# Substitutions in a minibinder against MxaH

The target is the MxaH protein from Hyphomicrobium.

Target sequence: MLATLAVSTGCGDEAADDASSTSSTVVETGPSPHRLEWLKQTDAIAPEQWLASREAGRDLDLYDPSVGAMRRALDVAAARFRDQPRMIANRAVQLEEMLNEKNIDERAPAIIATLSEIPGQTRYVESFAALTQQYYNLRMEGLDRAQAVDALKRQNDPNQ

Starting binder sequence: MSDLEELIEDIKFLKRKTSNELQFIAIVLKKNGDDPDVLEDMYELFKGSVEYAKKMFKEIDKLFKKVLKEIQ

This is the structural model for those sequences.
């Protein structure tokens, strides 16, 4: 009769059923639109469809109401900035990912809407790429979202 | 705002916006520049940045000349 200390850890079979390894399902004739990481010029999906599908986590058709809402937001951004809608979408997604790497949870549609509300400079049209890079740099300096937006507004107002 | 103040602001705008566009391009290329589609998109953005900077340099040159005339 032995008093056994509970040191038996022989149940080390919590081998992760690692769900990241997948059987290849080659049935897709192309990448699923909502999973694209960069919207190419040759991709058939519209930028608004891509962004809305990413938010939904599934592929939406062009007539989904959220796709229409995204289209209107991209139209506002494209009128405000020098960039084309596809590149605005790509930059917004890239900025979202860069912020997420820093534990800042901001989504591409919100980034587009927020930065589109910042009044433009008077004599020149800035690019979305430039403004979003400024936003990122301000956040990395320790400003929160409201502080970074305020700083960008002041930069665009020559009399402040 | 005087023409000199406008000149100074235009120069600052050009520097700031070009610098941030190039920084974006460099960051994307460092992370994904081996993807031909990304590289091509960054090249198109770079070309657009160059063409817009040329436009701005022309406008700044005009403003410089205007300011020079005003102080002579």
């Amino acid at each position: 009769m032995l008093a056994t200390l509970a040191v038996s850890t022989g149940c080390g079979d919590e081998a992760a059923d690692d769900a990241s390894s997948t059987s290849s399902t080659v049935v897709e004739t192309g990448p699923s639109p909502h999973r694209l990481e960069w919207l190419k010029q040759t991709d058939a999906i519209a930028p608004e469809q891509w962004l809305a599908s990413r938010e939904a986590g599934r592929d939406l058709d062009l007539y989904d109401p959220s796709v229409g809402a995204m289209r209107r937001a991209l139209d506002v951004a494209a009128a405000r900035f020098r960039d084309q809608p596809r590149m605005i979408a790509n930059r917004a997604v890239q900025l979202e990912e860069m912020l997420n790497e820093k534990n800042i949870d901001e989504r591409a549609p919100a980034i587009i809407a927020t930065l589109s509300e910042i009044p433009g400079q008077t004599r020149y049209v800035e690019s979305f790429a430039a403004l979003t890079q400024q936003y990122y740099n301000l956040r990395m300096e320790g400003l929160d979202r409201a502080q970074a937006v305020d700083a960008l507004k002041r930069q665009n107002d020559p009399n402040q | 705002m005087s023409d000199l103040e406008e000149l100074i602001e235009d120069i600052k705008f050009l520097k700031r916006k070009t610098s941030n566009e190039l920084q974006f391009i460099a960051i994307v290329l460092k992370k994904n520049g081996d993807d031909p589609d990304v590289l091509e998109d960054m090249y198109e953005l770079f070309k657009g940045s160059v063409e817009y900077a040329k436009k701005m340099f022309k406008e700044i040159d005009k403003l410089f000349k205007k300011v020079l005339k005003e102080i002579q």

All structures and outcomes described here are computational predictions, not experimental measurements.

## The aromatic patch and the middle of helix 1

Design 1 introduces M56T in binder helix 2 and ranks about level with the starting sequence, the initial reference. Methionine packs against target Y124, whereas the shorter threonine makes no lasting contact. This packing appears dispensable, although contacts also shift elsewhere.

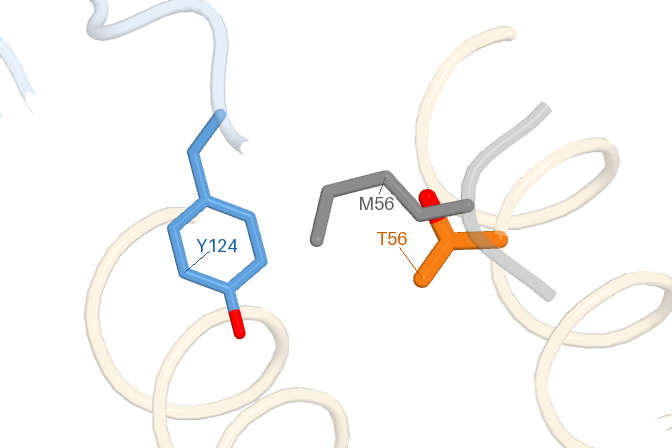
M56T beside target Y124, with the old side chain gray, the new one orange and target residues blue. Throughout, dashed lines are the polar contacts of just the one model drawn; the discussion ignores those that don't recur across predictions.

Design 2 combines F13N and F24Y in helix 1, with essentially no change in predicted affinity. N13 exchanges packing against target Q121, Y124 and E126 for a hydrogen bond to Q121. Y24 still lies against target R91 and A129 and adds Q133. Gains and losses may offset each other, and neither substitution is kept.

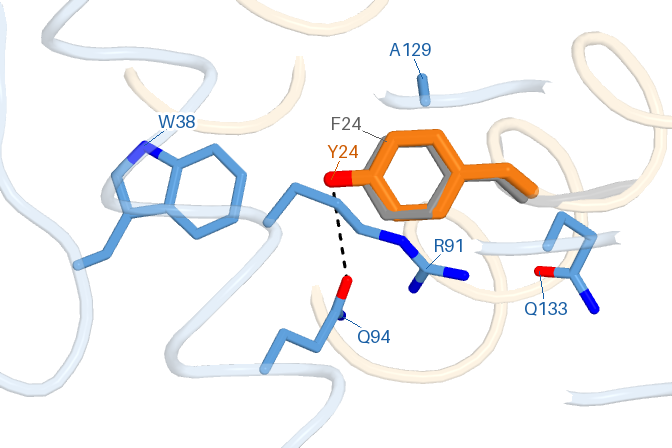
F24Y among target W38, R91, Q94, A129 and Q133.

N20T, in the middle of helix 1, leaves design 3 ranked alongside the reference. Both side chains pack against target A130, Q133 and Q134. Threonine replaces a hydrogen bond to target N137 with one to the A130 backbone, apparently an even exchange.

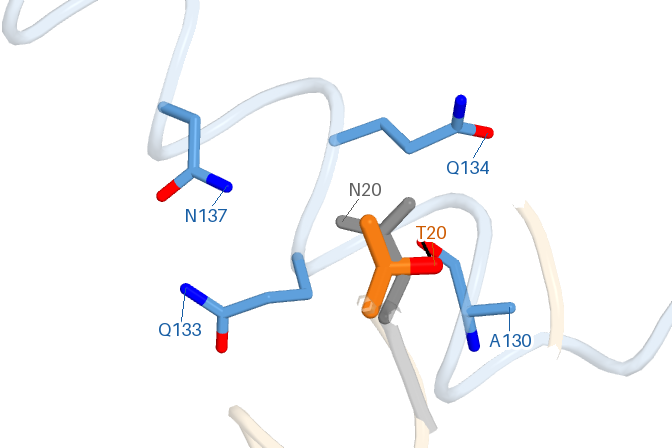
N20T with target A130, Q133, Q134 and N137.

## The flanks of the interface

Design 4 carries E6K and V28T, both in helix 1, and is predicted to bind more tightly. K6 loses the glutamate's salt bridge to target R123 but still packs against it. V28 only grazes target Q94, whereas the similarly sized threonine hydrogen-bonds to it, and binder L45 gains packing on target A129. The new hydrogen bond is a plausible contributor, but the substitutions are not tested separately. Both are carried forward in the new reference.

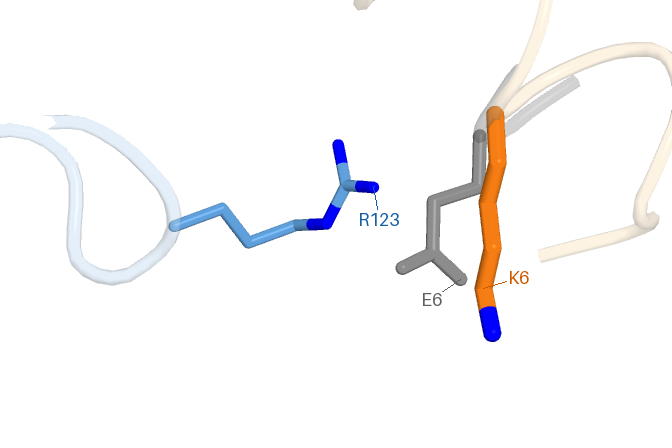
E6K beside target R123.

With D10E in helix 1 and V38L in helix 2, design 5 ranks lower. E10 retains the salt bridge to target R123 and a hydrogen bond to Y124, but loses the packing and backbone hydrogen bond with that tyrosine. Binder F13 also loses contact with target Y124 and E126, while L38 rests on target W38 as valine does. The longer acid may fit less well, though the leucine could share responsibility.

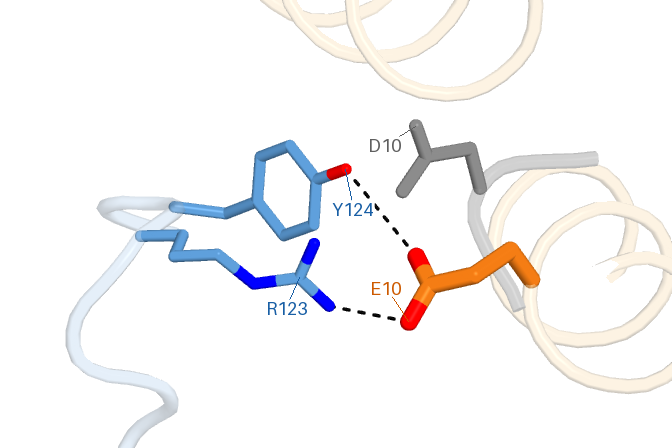
D10E with target R123 and Y124.

Design 6, E9I in helix 1, shows no appreciable change in rank. The salt bridge to target R123 disappears, and isoleucine merely brushes target P158. Binder D10 also pairs with R123, which may make the E9 bridge redundant.

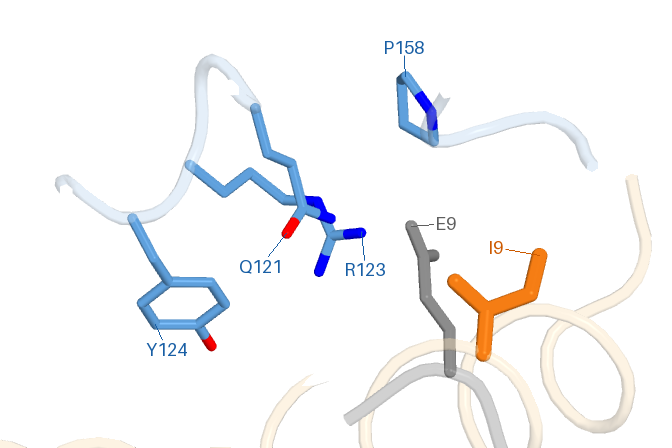
E9I near target Q121, R123, Y124 and P158.

## Polar contacts across both helices

Design 7 pairs R16E with E21Q in helix 1, and predicted affinity decreases. E16 largely gives up the arginine's packing against target Q134 and Q155. Q21 keeps the hydrogen bond to target S127 but no longer packs on A130. It also lacks the negative charge that pairs with target R82 in the starting design. Either substitution could account for the decline.

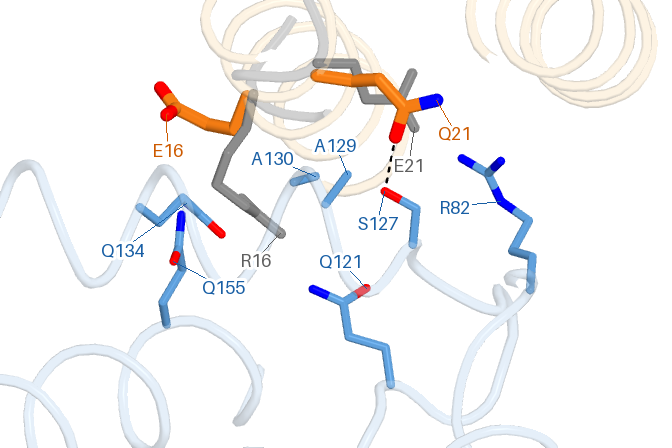
E21Q and R16E with target R82, S127, A130, Q134 and Q155.

D41N in helix 2 makes design 8 rank far lower. Aspartate forms a salt bridge with target R86 and a hydrogen bond with W38. Asparagine still packs against target W38 and M87, but loses the bond to W38 and offers R86 only a neutral hydrogen bond. The binder's pose also shifts. Because the two side chains are nearly the same size, the carboxylate itself seems to anchor this region.

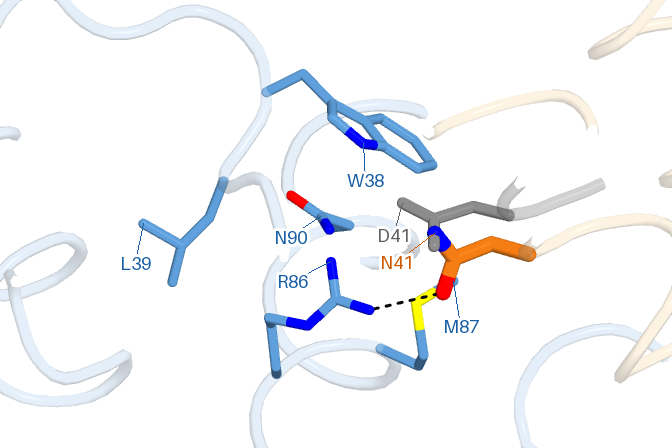
D41N among target W38, L39, R86, M87 and N90.

Design 9 has the single substitution E21N and is predicted to bind more weakly. Asparagine keeps the hydrogen bond to target S127 and trades packing on A130 for a bond to its backbone. Nearby, binder F24 and L45 lose packing on target Q133 and A129, respectively. The glutamate's reach, its charge near target R82, or both probably matter more than an added hydrogen bond.

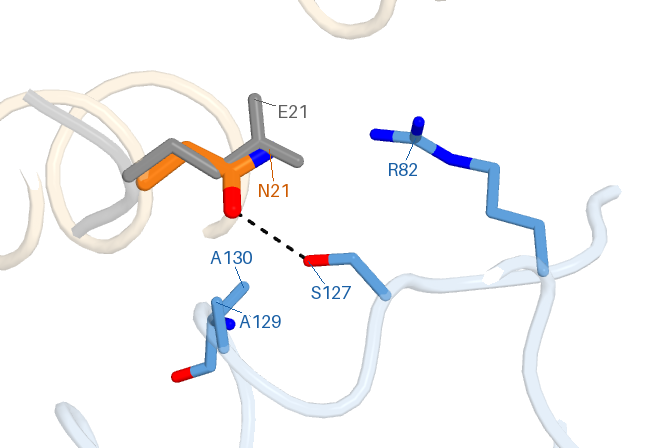
E21N with target R82, S127, A129 and A130.

Design 10 combines E21Q and Q23R and ranks far below the reference. Its placement on the target is too uncertain for contacts to be assigned. In the reference, E21 hydrogen-bonds to target S127 and Q23 to target N137. Removing an acid while adding a bulky cation may disturb both sites, but this remains conjecture.

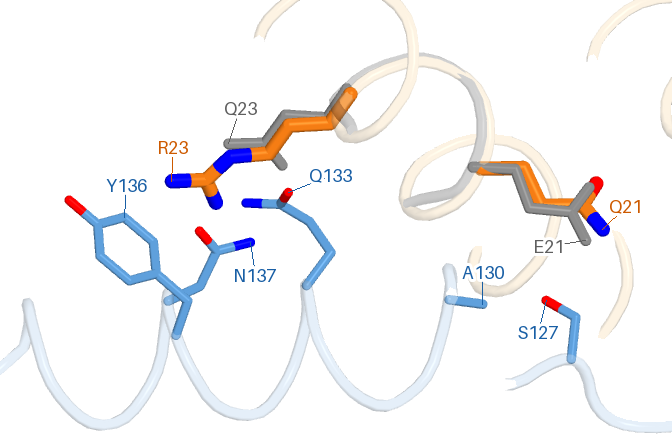
E21Q and Q23R laid onto the earlier design's pose, with target S127, A130, Q133, Y136 and N137.

For design 11, with Q23N in helix 1 and Y52I in helix 2, predicted affinity decreases. The shorter N23 still packs on target Q133 but loses the hydrogen bond to N137. I52 preserves neither the tyrosine's packing on target V125 nor its hydrogen bond to that residue's backbone. Both changes shorten a polar contact's reach or remove its donor, and their costs cannot be separated.

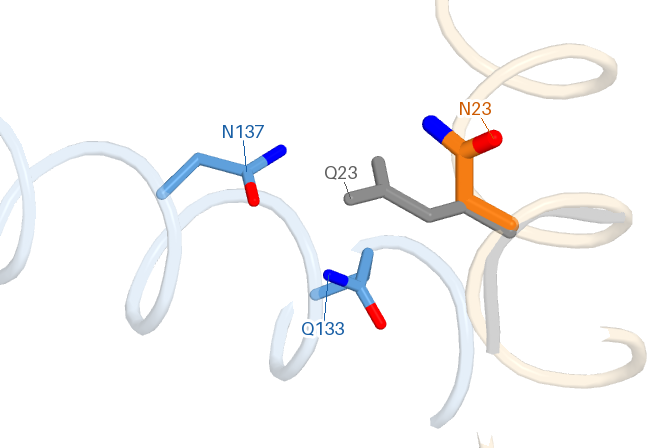
Q23N beside target Q133 and N137.

## Around the target loop from Q121 to S127

Design 12, E9Q, ranks about the same as the reference. Glutamine turns the salt bridge with target R123 into a hydrogen bond and packs against target Q160. As with isoleucine, removing this charge has little apparent cost.

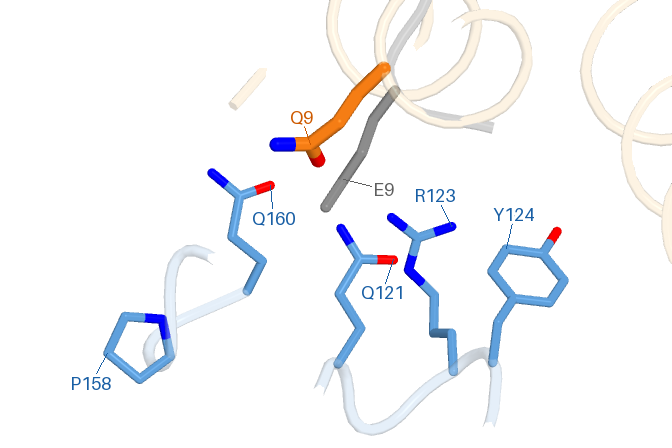
E9Q near target Q121, R123, Y124, P158 and Q160.

Design 13 introduces E59D in helix 2, and predicted affinity increases. Glutamate has no persistent target contact, whereas aspartate both packs against and hydrogen-bonds to target Y124. Binder Y52 moves its packing from target V125 to Y124, while binder D10 loses its hydrogen bonds to Y124. With charge unchanged, the benefit probably comes from the shorter side chain positioning its carboxylate better. This design becomes the reference.

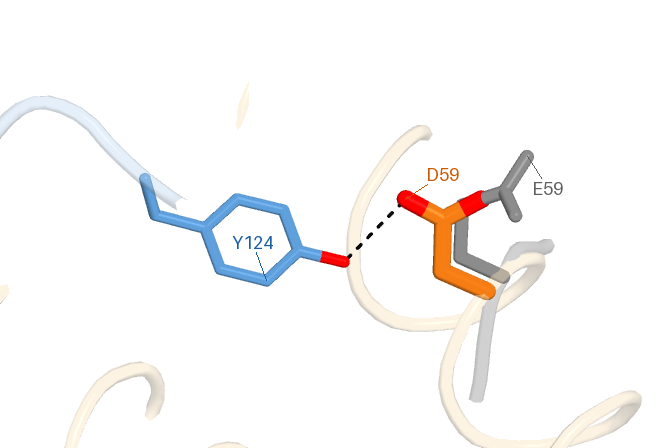
E59D beside target Y124.

E9D has no clear effect on the rank of design 14. In this reference, E9 hydrogen-bonds to target Q121 and forms a salt bridge with R123. The shorter aspartate hardly reaches either, again suggesting that these contacts contribute little.

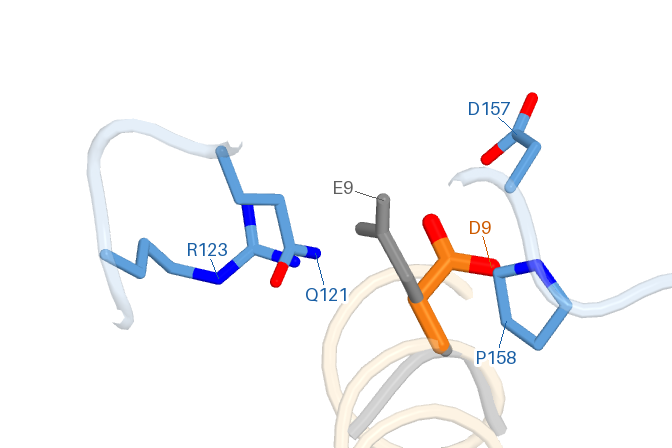
E9D near target Q121, R123, D157 and P158.

Design 15 reverses a charge in helix 1 with K17E and ranks higher. Lysine makes only glancing contact with target V125, S127 and A130. Glutamate forms a salt bridge with target R82, packs on E126, and hydrogen-bonds to both the side chain and backbone of S127. Binder E21 and Y52 also regain contact with R82, although binder N20 loses its bond to target N137. The arginine and neighboring hydrogen-bond donors appear to suit an acid better than a base. K17E joins the reference.

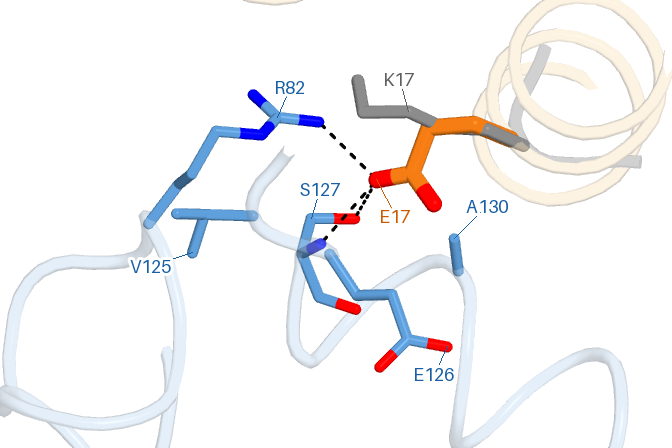
K17E with target R82, V125, E126, S127 and A130.

Design 16, E9K, leaves predicted affinity about where it was. Lysine gives up target R123 and instead hydrogen-bonds to the backbone at target D157 and Q160, while binder D10 gains packing on R123. Alternative partners may explain why even a charge reversal is tolerated.

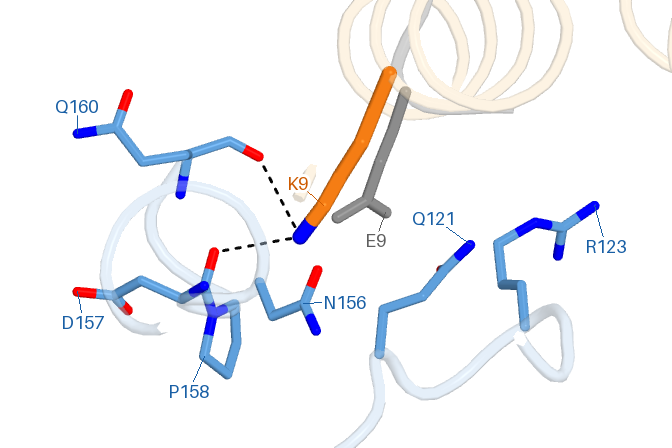
E9K near target R123, D157, P158 and Q160.

## The target helix bearing R91, Q94 and M98

Design 17 combines F24N in helix 1 with K55I in helix 2 and ranks on a par with the reference. Phenylalanine packs against target R91, Q94 and A129, whereas asparagine hydrogen-bonds to R91 and Q94 and packs on R91 and Q133. Binder T28 and M42 also gain contacts with R91, so polar interactions may compensate for the missing ring. I55 loses only a marginal contact with target Y124. Neither substitution is retained.

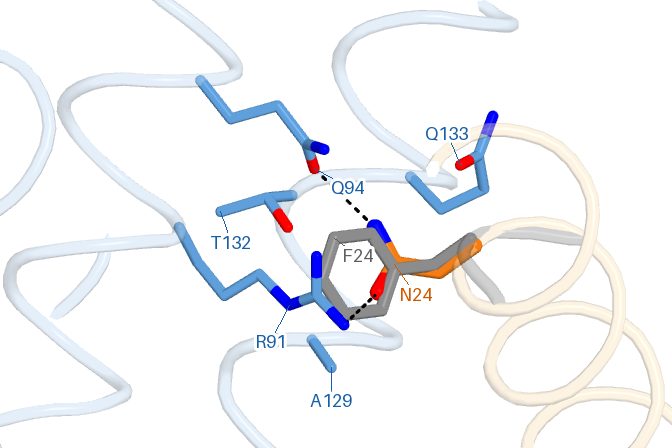
F24N among target R91, Q94, A129, T132 and Q133.

With I27T in helix 1, design 18 is also effectively unchanged in rank. Threonine retains little of the isoleucine's packing against target M98, while binder N20 recovers its hydrogen bond to target N137. The hydrophobic contact is either minor or offset by that recovery.

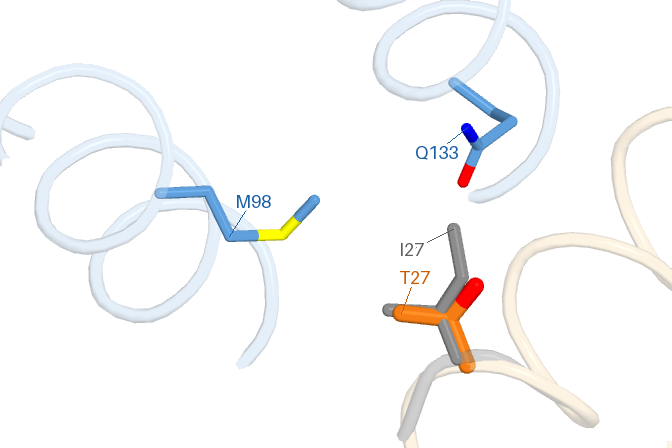
I27T beside target M98 and Q133.

## The resulting interface

The best design overall is design 15, which carries E6K, K17E, V28T and E59D. It ranks far higher than the starting binder, and its interface is predicted with confidence.

Final binder sequence: MSDLEKLIEDIKFLKRETSNELQFIAITLKKNGDDPDVLEDMYELFKGSVEYAKKMFKDIDKLFKKVLKEIQ

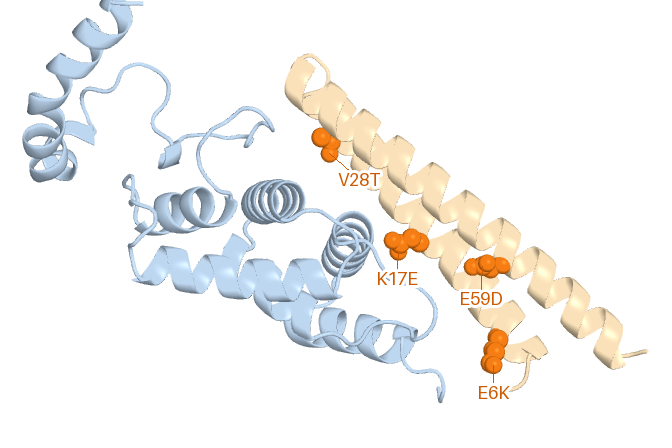
The final complex, with the target pale blue, the binder pale orange and side chains that differ from the start as orange spheres.

The predictions favor well-placed acids on the binder: D41 against target R86 and W38, E17 and E21 against target R82 and S127, and the short D59 against target Y124. These positions have the clearest support, from single substitutions.

Paired substitutions more tentatively favor a small hydrogen-bonding side chain at binder position 28, facing target Q94. They also support retaining binder D10 near target R123, R16 along target Q134 and Q155, Q23 reaching target N137, and Y52 bonding to the target V125 backbone.

Binder position 9 accepts acidic, basic, neutral polar and hydrophobic residues, and positions 20, 27 and 56 each tolerate threonine. The predictions argue against neutralizing binder D41, replacing E21 with an amide, or placing lysine at position 17, and especially against combining E21Q with Q23R.